# Substitutions in a minibinder against an HPt domain-containing protein

The target is an HPt domain-containing protein.

Target sequence: MAEIINNNTTAKIDDEIINNEQFEDMRDLLEEDFADLIQVYFTDCQHRITQLRTAQQEEDNANGFELAHALKGASANLGTTQLVSLSSQLQERCREQRISEQAPLIENIAIALDNAEQEINQRLGQQ

Starting minibinder: MRVYVPPNMVVLRDEDKMQVLFGSDREKILREKNRPYEVIFDGKFRVRVFFDKNGKLRAEVEPL

Structure prediction before any mutation:
């Protein structure tokens, strides 16, 4: 078995949980409504992840594709970079009719959402 | 009522209610050859979402 060995095997090196420019543009746009937008985003993503788990168990590639696309689109606007990357991967796997194999990817999406939530709450709550 | 239209997203705000239309709504609009996507917000507003002739996402709000 060949492993790709580098300094990054255990640490995320895509190096940002949040794209600062996109995040701050949204924060500036929504002003006092931004915190509520963030809460809606987290709630919606959690709901879609629950639906992804069901779609995976039911081998529902079409629904999985649409759910991943929605996660990707919302995340691109807020700059939650890990979610954009992972959701894009899941969307492609669903296009390939391989959702049945993607439970680990779906759980990585859930972890990425938790990472984003912690980072965003720190930025908002520390203020 | 407030409407924010960042890229590929529409945020609808009225009083304590908020609704967000994410990226999949954009794809639905495009798949239907740029037809407006309509949603009823809070039972009070009809919202039409579309891309204008310059490719910019727009939202038009009409009270019911």
């Amino acid at each position: 078995m060949a492993e790709i060995i580098n300094n990054n095997t255990t640490a995320k090196i895509d190096d940002e949980i949040i794209n600062n420019e996109q995040f701050e543009d949204m924060r500036d746009l929504l002003e006092e409504d931004f915190a509520d937008l963030i809460q809606v985003y987290f709630t919606d993503c959690q709901h879609r992840i629950t639906q992804l788990r069901t779609a995976q168990q039911e081998e529902d590639n079409a629904n999985g594709f649409e759910l991943a696309h929605a996660l990707k689109g919302a995340s691109a606007n807020l700059g939650t970079t890990q979610l954009v990357s992972l959701s894009s991967q899941l969307q492609e796997r669903c296009r390939e009719q391989r959702i049945s194999e993607q439970a680990p990817l779906i759980e990585n999406i859930a972890i990425a959402l938790d990472n984003a939530e912690q980072e965003i709450n720190q930025r908002l709550g520390q203020q | 009522m407030r409407v924010y239209v960042p890229p590929n997203m529409v945020v609808l705000r009225d009083e304590d209610k908020m609704q967000v239309l994410f990226g999949s709504d954009r794809e639905k609009i495009l798949r239907e050859k740029n037809r407006p996507y309509e949603v009823i917000f809070d039972g009070k507003f009809r919202v039409r979402v579309f891309f204008d002739k310059n490719g910019k996402l727009r939202a038009e709000v009409e009270p019911l």

All structures and outcomes here are computed predictions, not laboratory measurements.

Step 1. Relative to the starting design, the binder with V11L and R13H is predicted to bind far worse. Originally, binder Val11 rests against target Leu30, and binder Arg13 forms salt bridges with target Asp33 and Asp36. The variant cannot be placed reliably on the target. Losing the positive charge is a plausible cause, but this step cannot separate the two substitutions. Both are dropped.

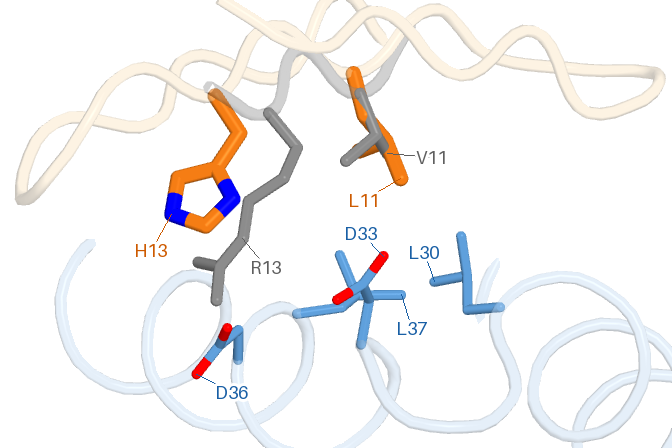
V11L and R13H near target Leu30, Asp33, Asp36 and Leu37, with old side chains in gray, new ones in orange and target residues in blue. Throughout, dashed lines are the polar contacts of just the one model drawn; the description keeps to bonds found in a majority of the models.

Step 2. Here's the takeaway for R26M with K33E: predicted binding improves. Both positions lie in the binder's first helix, and neither touches the target consistently, before or after. Binder Ser24 gains a hydrogen bond to target Glu66, so the effect may be indirect, though the contacts do not say which substitution matters. Both are carried forward.

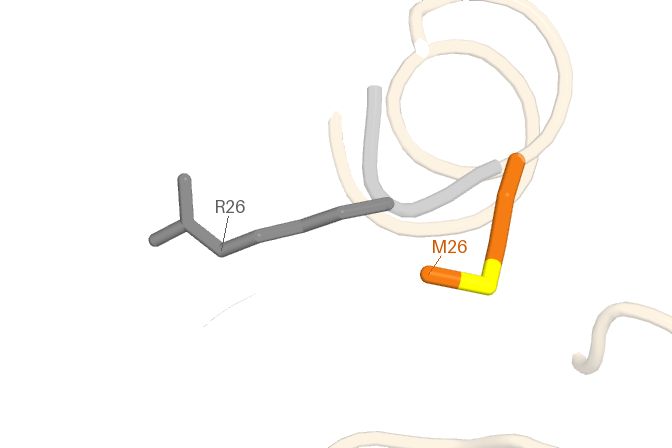
R26M, with the old binder laid onto the new pose and no target residue near enough to draw.

Step 3. By the model's reckoning, the F51R variant binds about as well as the best design so far. On the binder's fifth strand, neither phenylalanine nor arginine makes lasting contact with the target, which may be why so drastic a chemical change matters little. Binder Ser24 now also leans on target Glu66, without evident benefit. The binder keeps Phe51.

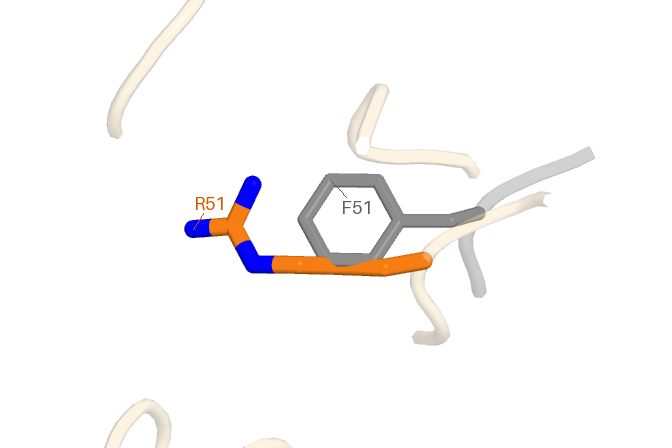
F51R, with no target residue within drawing distance.

Step 4. Relative to the best design so far, R13K with V20L is predicted to bind about the same. On the binder's second strand, lysine preserves the salt bridges to target Asp33 and Asp36, though not arginine's packing against Asp33. On the third strand, leucine meets target Leu37 and Val40 just as valine does. Conserving charge and hydrophobicity appears sufficient in this setting. Neither substitution is kept.

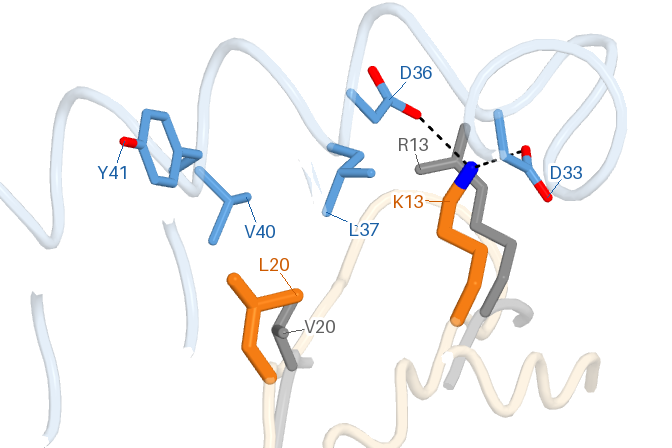
R13K and V20L with target Asp33, Asp36, Leu37, Val40 and Tyr41.

Step 5. The takeaway for V20F is that predicted binding deteriorates. Phenylalanine retains valine's contacts with target Leu37 and Val40 and reaches on to Tyr41 and Asp44, while binder Arg13 stops packing against target Asp33. The rigid ring may be too bulky to fit without disturbing its neighbors: touching more of the target need not mean fitting it better. Binder Val20 stays.

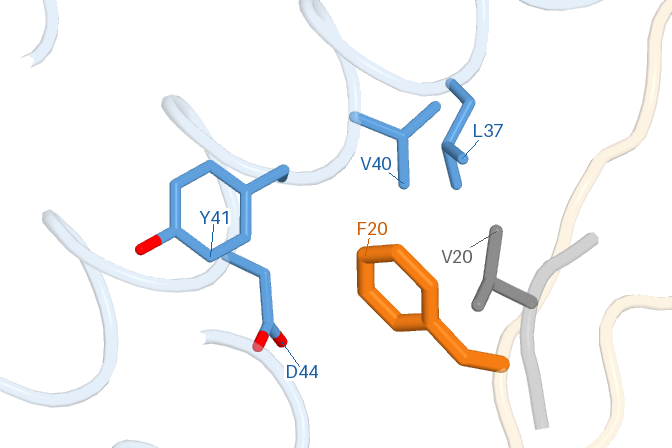
V20F with target Leu37, Val40, Tyr41 and Asp44.

Step 6. By the model's reckoning, the variant with R2Y and M9N is a far weaker binder than the best design so far. Beforehand, Arg2 on the binder's first strand pairs with target Glu32 and Asp33, and Met9 on its second lies against target Ala74 and Asn77. Afterward, no dependable complex emerges. Tyrosine removes a charge and asparagine shortens a greasy side chain into a polar one, so either could be responsible. Both are discarded.

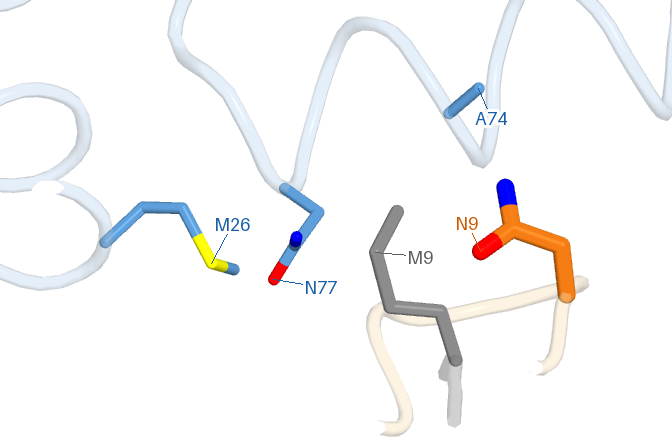
M9N with target Met26, Ala74 and Asn77.

Step 7. Compared with the best design so far, R13H alone is expected to bind far worse. Binder Arg13 bridges to target Asp33 and Asp36, whereas the histidine variant finds no convincing placement. Histidine is shorter and mostly uncharged at neutral pH, so it probably cannot serve this acidic pair. That could account for step 1 without implicating V11L. Arginine remains.

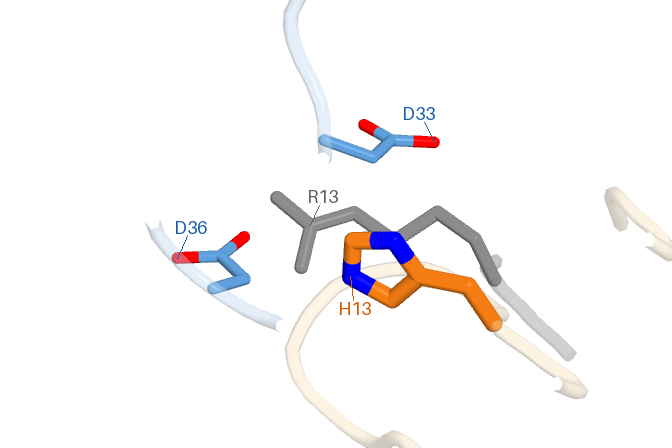
R13H with target Asp33 and Asp36.

Step 8. For M18H, the takeaway is that modelled binding deteriorates sharply. Met18, on the binder's third strand, lies across target Asp36, Leu37 and Val40; with histidine, the binder's position becomes uncertain. A stiff polar ring seems a poor replacement for a flexible nonpolar chain that can mold itself to the target helix. The substitution is dropped.

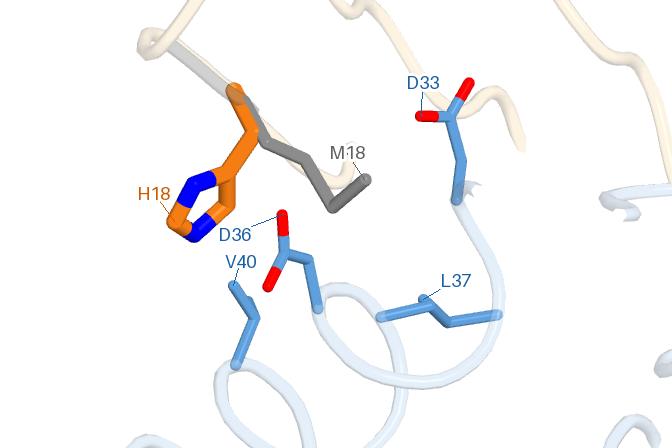
M18H, laid onto the earlier design's pose, with target Asp33, Asp36, Leu37 and Val40.

Step 9. The model reckons the M18V variant a much weaker binder than the best design so far. Again, no reliable arrangement replaces the one in which binder Met18 covers target Leu37 and Val40. Valine is hydrophobic but short and branched near the backbone, which suggests that reach and shape also matter here. Methionine is retained.

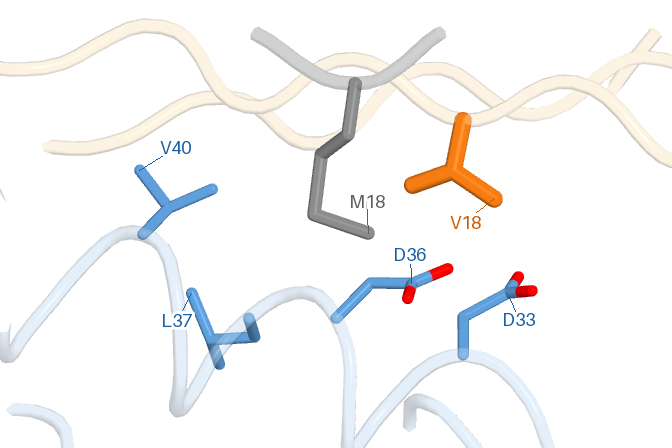
M18V with target Asp33, Asp36, Leu37 and Val40.

Step 10. Relative to the best design so far, V20L alone is predicted to bind about equally well. Leucine and valine both contact target Leu37 and Val40, and binder Asn8 picks up a backbone hydrogen bond to target Asn77. Read alongside step 5, this suggests room for a slightly larger aliphatic side chain but not a phenyl ring. Valine stays.

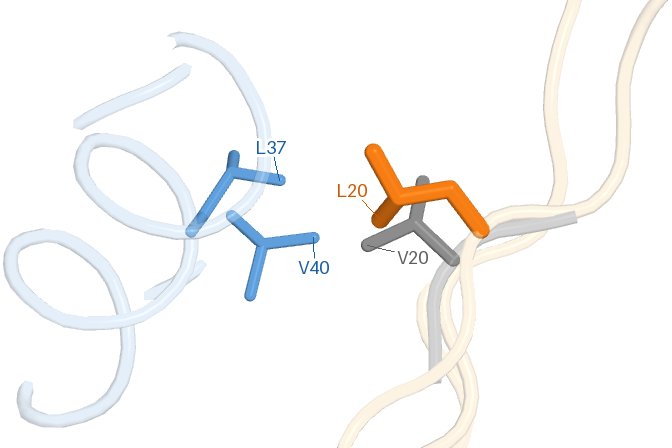
V20L with target Leu37 and Val40.

Step 11. Here's the takeaway for M18Q: predicted binding falls steeply. Glutamine resembles methionine in length and flexibility, yet the variant has no trustworthy placement. Its amide would be costly to bury against target Leu37 and Val40. Together with steps 8 and 9, this implies that binder position 18 needs both reach and nonpolar character, and methionine is kept.

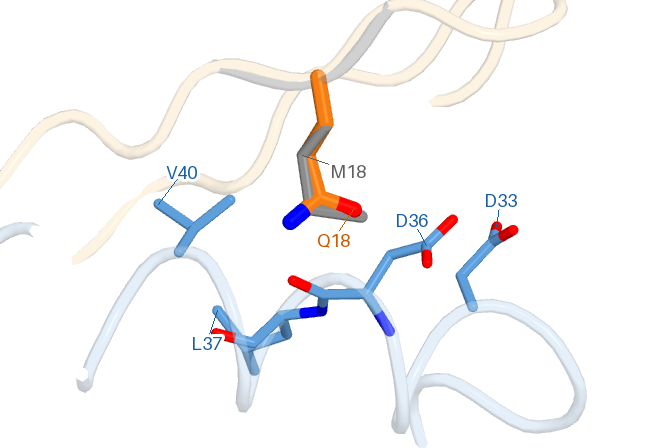
M18Q, overlaid on the earlier design's pose, with target Asp33, Asp36, Leu37 and Val40.

Step 12. By the model's reckoning, the Y4I variant is a stronger binder than the best design so far. Tyr4, on the binder's first strand, contacts target Leu29, Leu30 and Asp33, hydrogen bonding to Asp33 and the Leu30 backbone. Isoleucine keeps only the packing against the leucines, which may suit a compact aliphatic group. Elsewhere, binder Asp25 gains a salt bridge to target Arg48 and binder Asn8 a backbone hydrogen bond to target Asn77, while binder Ser24 loses its bond to target Glu66. Y4I is carried forward.

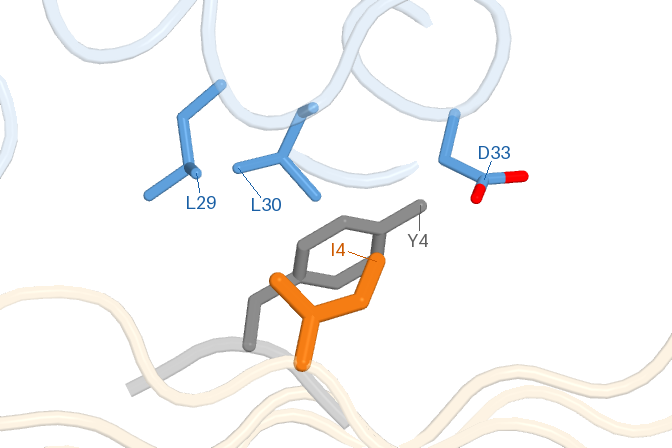
Y4I with target Leu29, Leu30 and Asp33.

Step 13. Against the best design so far, R13K is predicted to bind far worse. Lysine still bridges to target Asp33 and Asp36, so the local contacts do not explain the result, although binder Asp25 loses its bridge to target Arg48. Lysine is tolerated in step 4, alongside binder Tyr4 and Leu20, so its effect seems to depend on the surrounding sequence. The binder keeps Arg13.

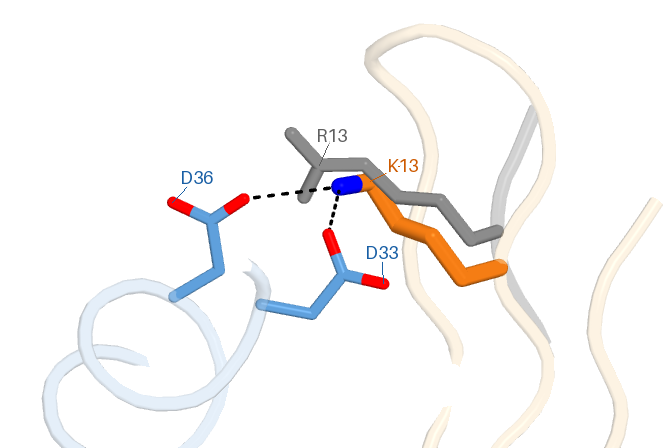
R13K with target Asp33 and Asp36.

Step 14. The takeaway for F22S with D25Q is that computed binding deteriorates greatly. Phe22, on the binder's third strand, touches target Ala74, and Asp25, in its first helix, pairs with target Arg48. Neither replacement holds a stable contact, and binder Val20 also lets go of target Leu37 and Val40. Losing the ring, the charge or both may loosen this region. Neither substitution is kept.

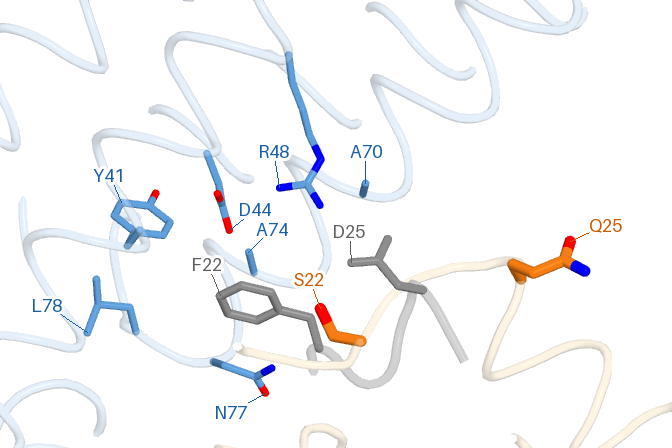
F22S and D25Q with target residues including Tyr41, Asp44, Arg48 and Ala74.

Step 15. As modelled, the F22Y variant is a stronger binder than the best design so far. Tyrosine keeps the contact with target Ala74, adds packing against target Tyr41 and Asp44, and hydrogen bonds to Asp44. Its hydroxyl plausibly anchors the ring by donating to that carboxylate. The gain comes even though binder Arg2 loses its salt bridge to target Glu32. F22Y is carried forward.

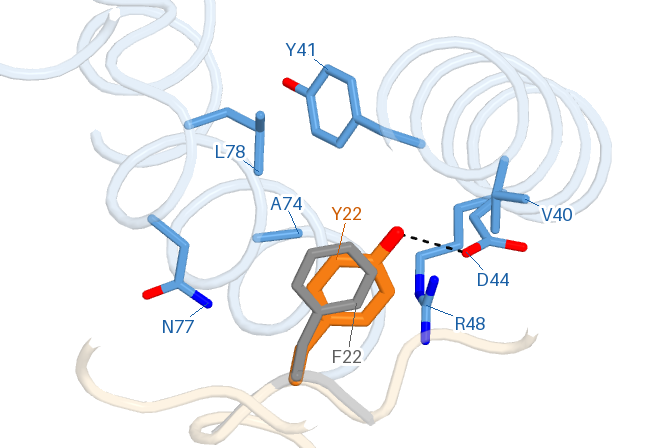
F22Y with target residues including Tyr41, Asp44, Arg48 and Ala74.

Step 16. Relative to the best design so far, S24I is expected to bind far worse. Ser24, in the binder's first helix, sits against target Gly73, whereas isoleucine makes no persistent contact. Binder Asp25 loses its salt bridge to target Arg48, and binder Glu27 its hydrogen bond to target His69. A bulky side chain may keep this helix from approaching closely. Serine stays.

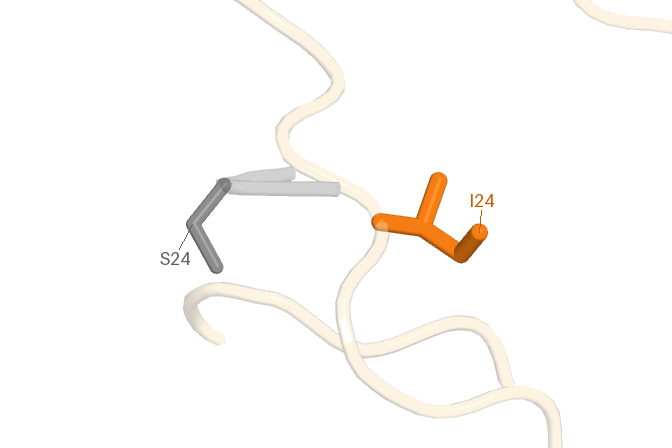
S24I, with the old binder laid onto the new pose and no target residue close enough to show.

Step 17. Here's the takeaway for S24G: predicted binding drops sharply. In place of serine's contact with target Gly73, glycine only grazes target His69, and the bridge from binder Asp25 to target Arg48 disappears again. Smallness alone seems insufficient, since glycine offers no side chain and may destabilize the helix. The substitution is dropped.

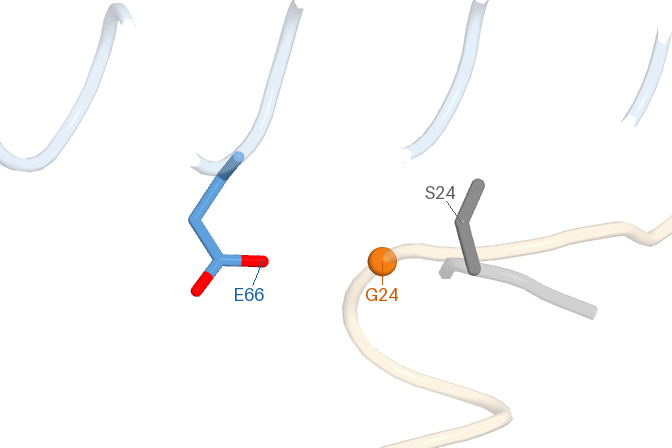
S24G near target Glu66, with the old binder laid onto the new pose.

Step 18. By the model's reckoning, the variant with P7R and N8R binds far more weakly than the best design so far. In this binder loop, Pro7 only brushes target Leu29 and Asn77, while its replacement lies against target Met26. Binder position 8 keeps its backbone hydrogen bond to target Asn77. The contacts do not explain the decline, though losing proline's rigidity or adding adjacent charges might. Both substitutions are discarded.

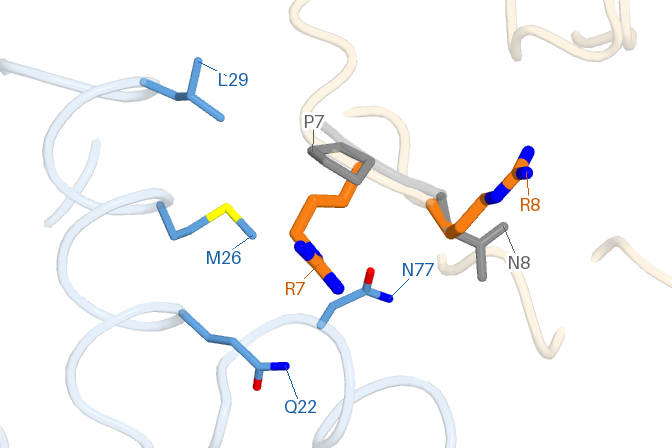
P7R and N8R with target Gln22, Met26, Leu29 and Asn77.

Step 19. Compared with the best design so far, I4W with V11M is predicted to bind far worse. Binder Ile4 and Val11 both rest on target Leu30. Tryptophan also reaches target Leu29, Asp33 and Leu37, and methionine adds target Leu37. However, the binder shifts: its Asn8, Met9 and Val20 lose contacts with target Asn77, Met26 and Leu37, respectively. The larger pair may overfill this patch, though neither can be blamed individually. Neither is kept.

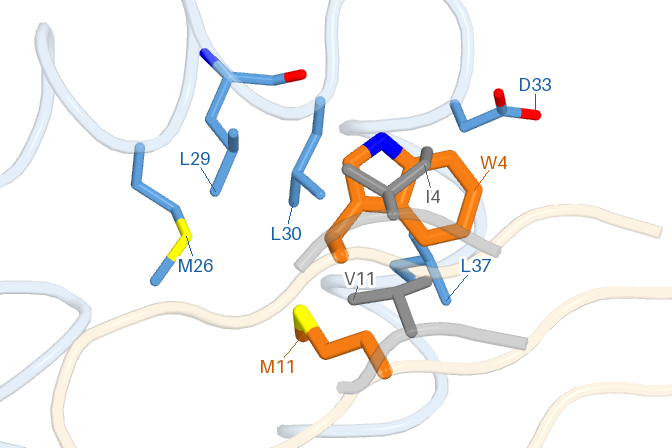
I4W and V11M with target Met26, Leu29, Leu30, Asp33 and Leu37.

The best design overall is that of step 15, which carries Y4I, F22Y, R26M and K33E and is predicted to bind far better than the start.

Final minibinder: MRVIVPPNMVVLRDEDKMQVLYGSDMEKILREENRPYEVIFDGKFRVRVFFDKNGKLRAEVEPL

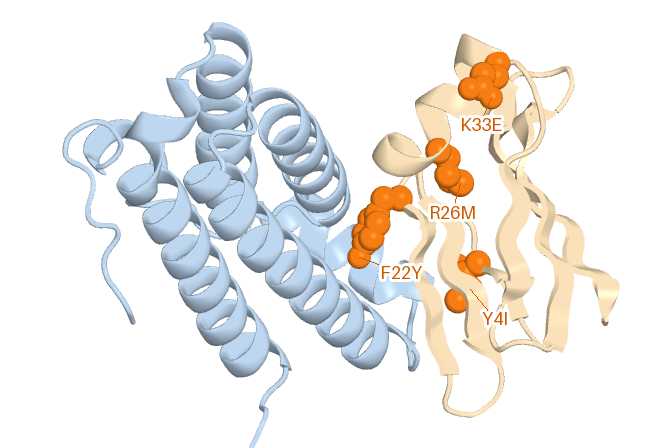
The final complex, with the target in pale blue, the binder in pale orange and side chains that differ from the start as orange spheres.

Against this target, the predictions favor closely fitted nonpolar side chains flanked by complementary charges. Binder Ile4 and Val11 cover target Leu30, while binder Met18 and Val20 cover target Leu37 and Val40. Binder position 18 appears to need a long, flexible, nonpolar chain, and position 20 accepts valine or leucine.

Around that core, the predictions favor arginine at binder position 13, facing target Asp33 and Asp36, and tyrosine at 22, bonding to target Asp44. Binder Ser24 suits the close approach to target Gly73. Salt bridges from binder Arg2 to target Asp33 and binder Asp25 to target Arg48 look worth preserving, though neither position is changed alone.

The predictions argue against histidine at binder position 13, or assuming lysine is safe there; against short or polar residues at 18; and against phenylalanine at 20 and isoleucine or glycine at 24. They also disfavor paired arginines at binder positions 7 and 8, and enlarging positions 4 and 11 together.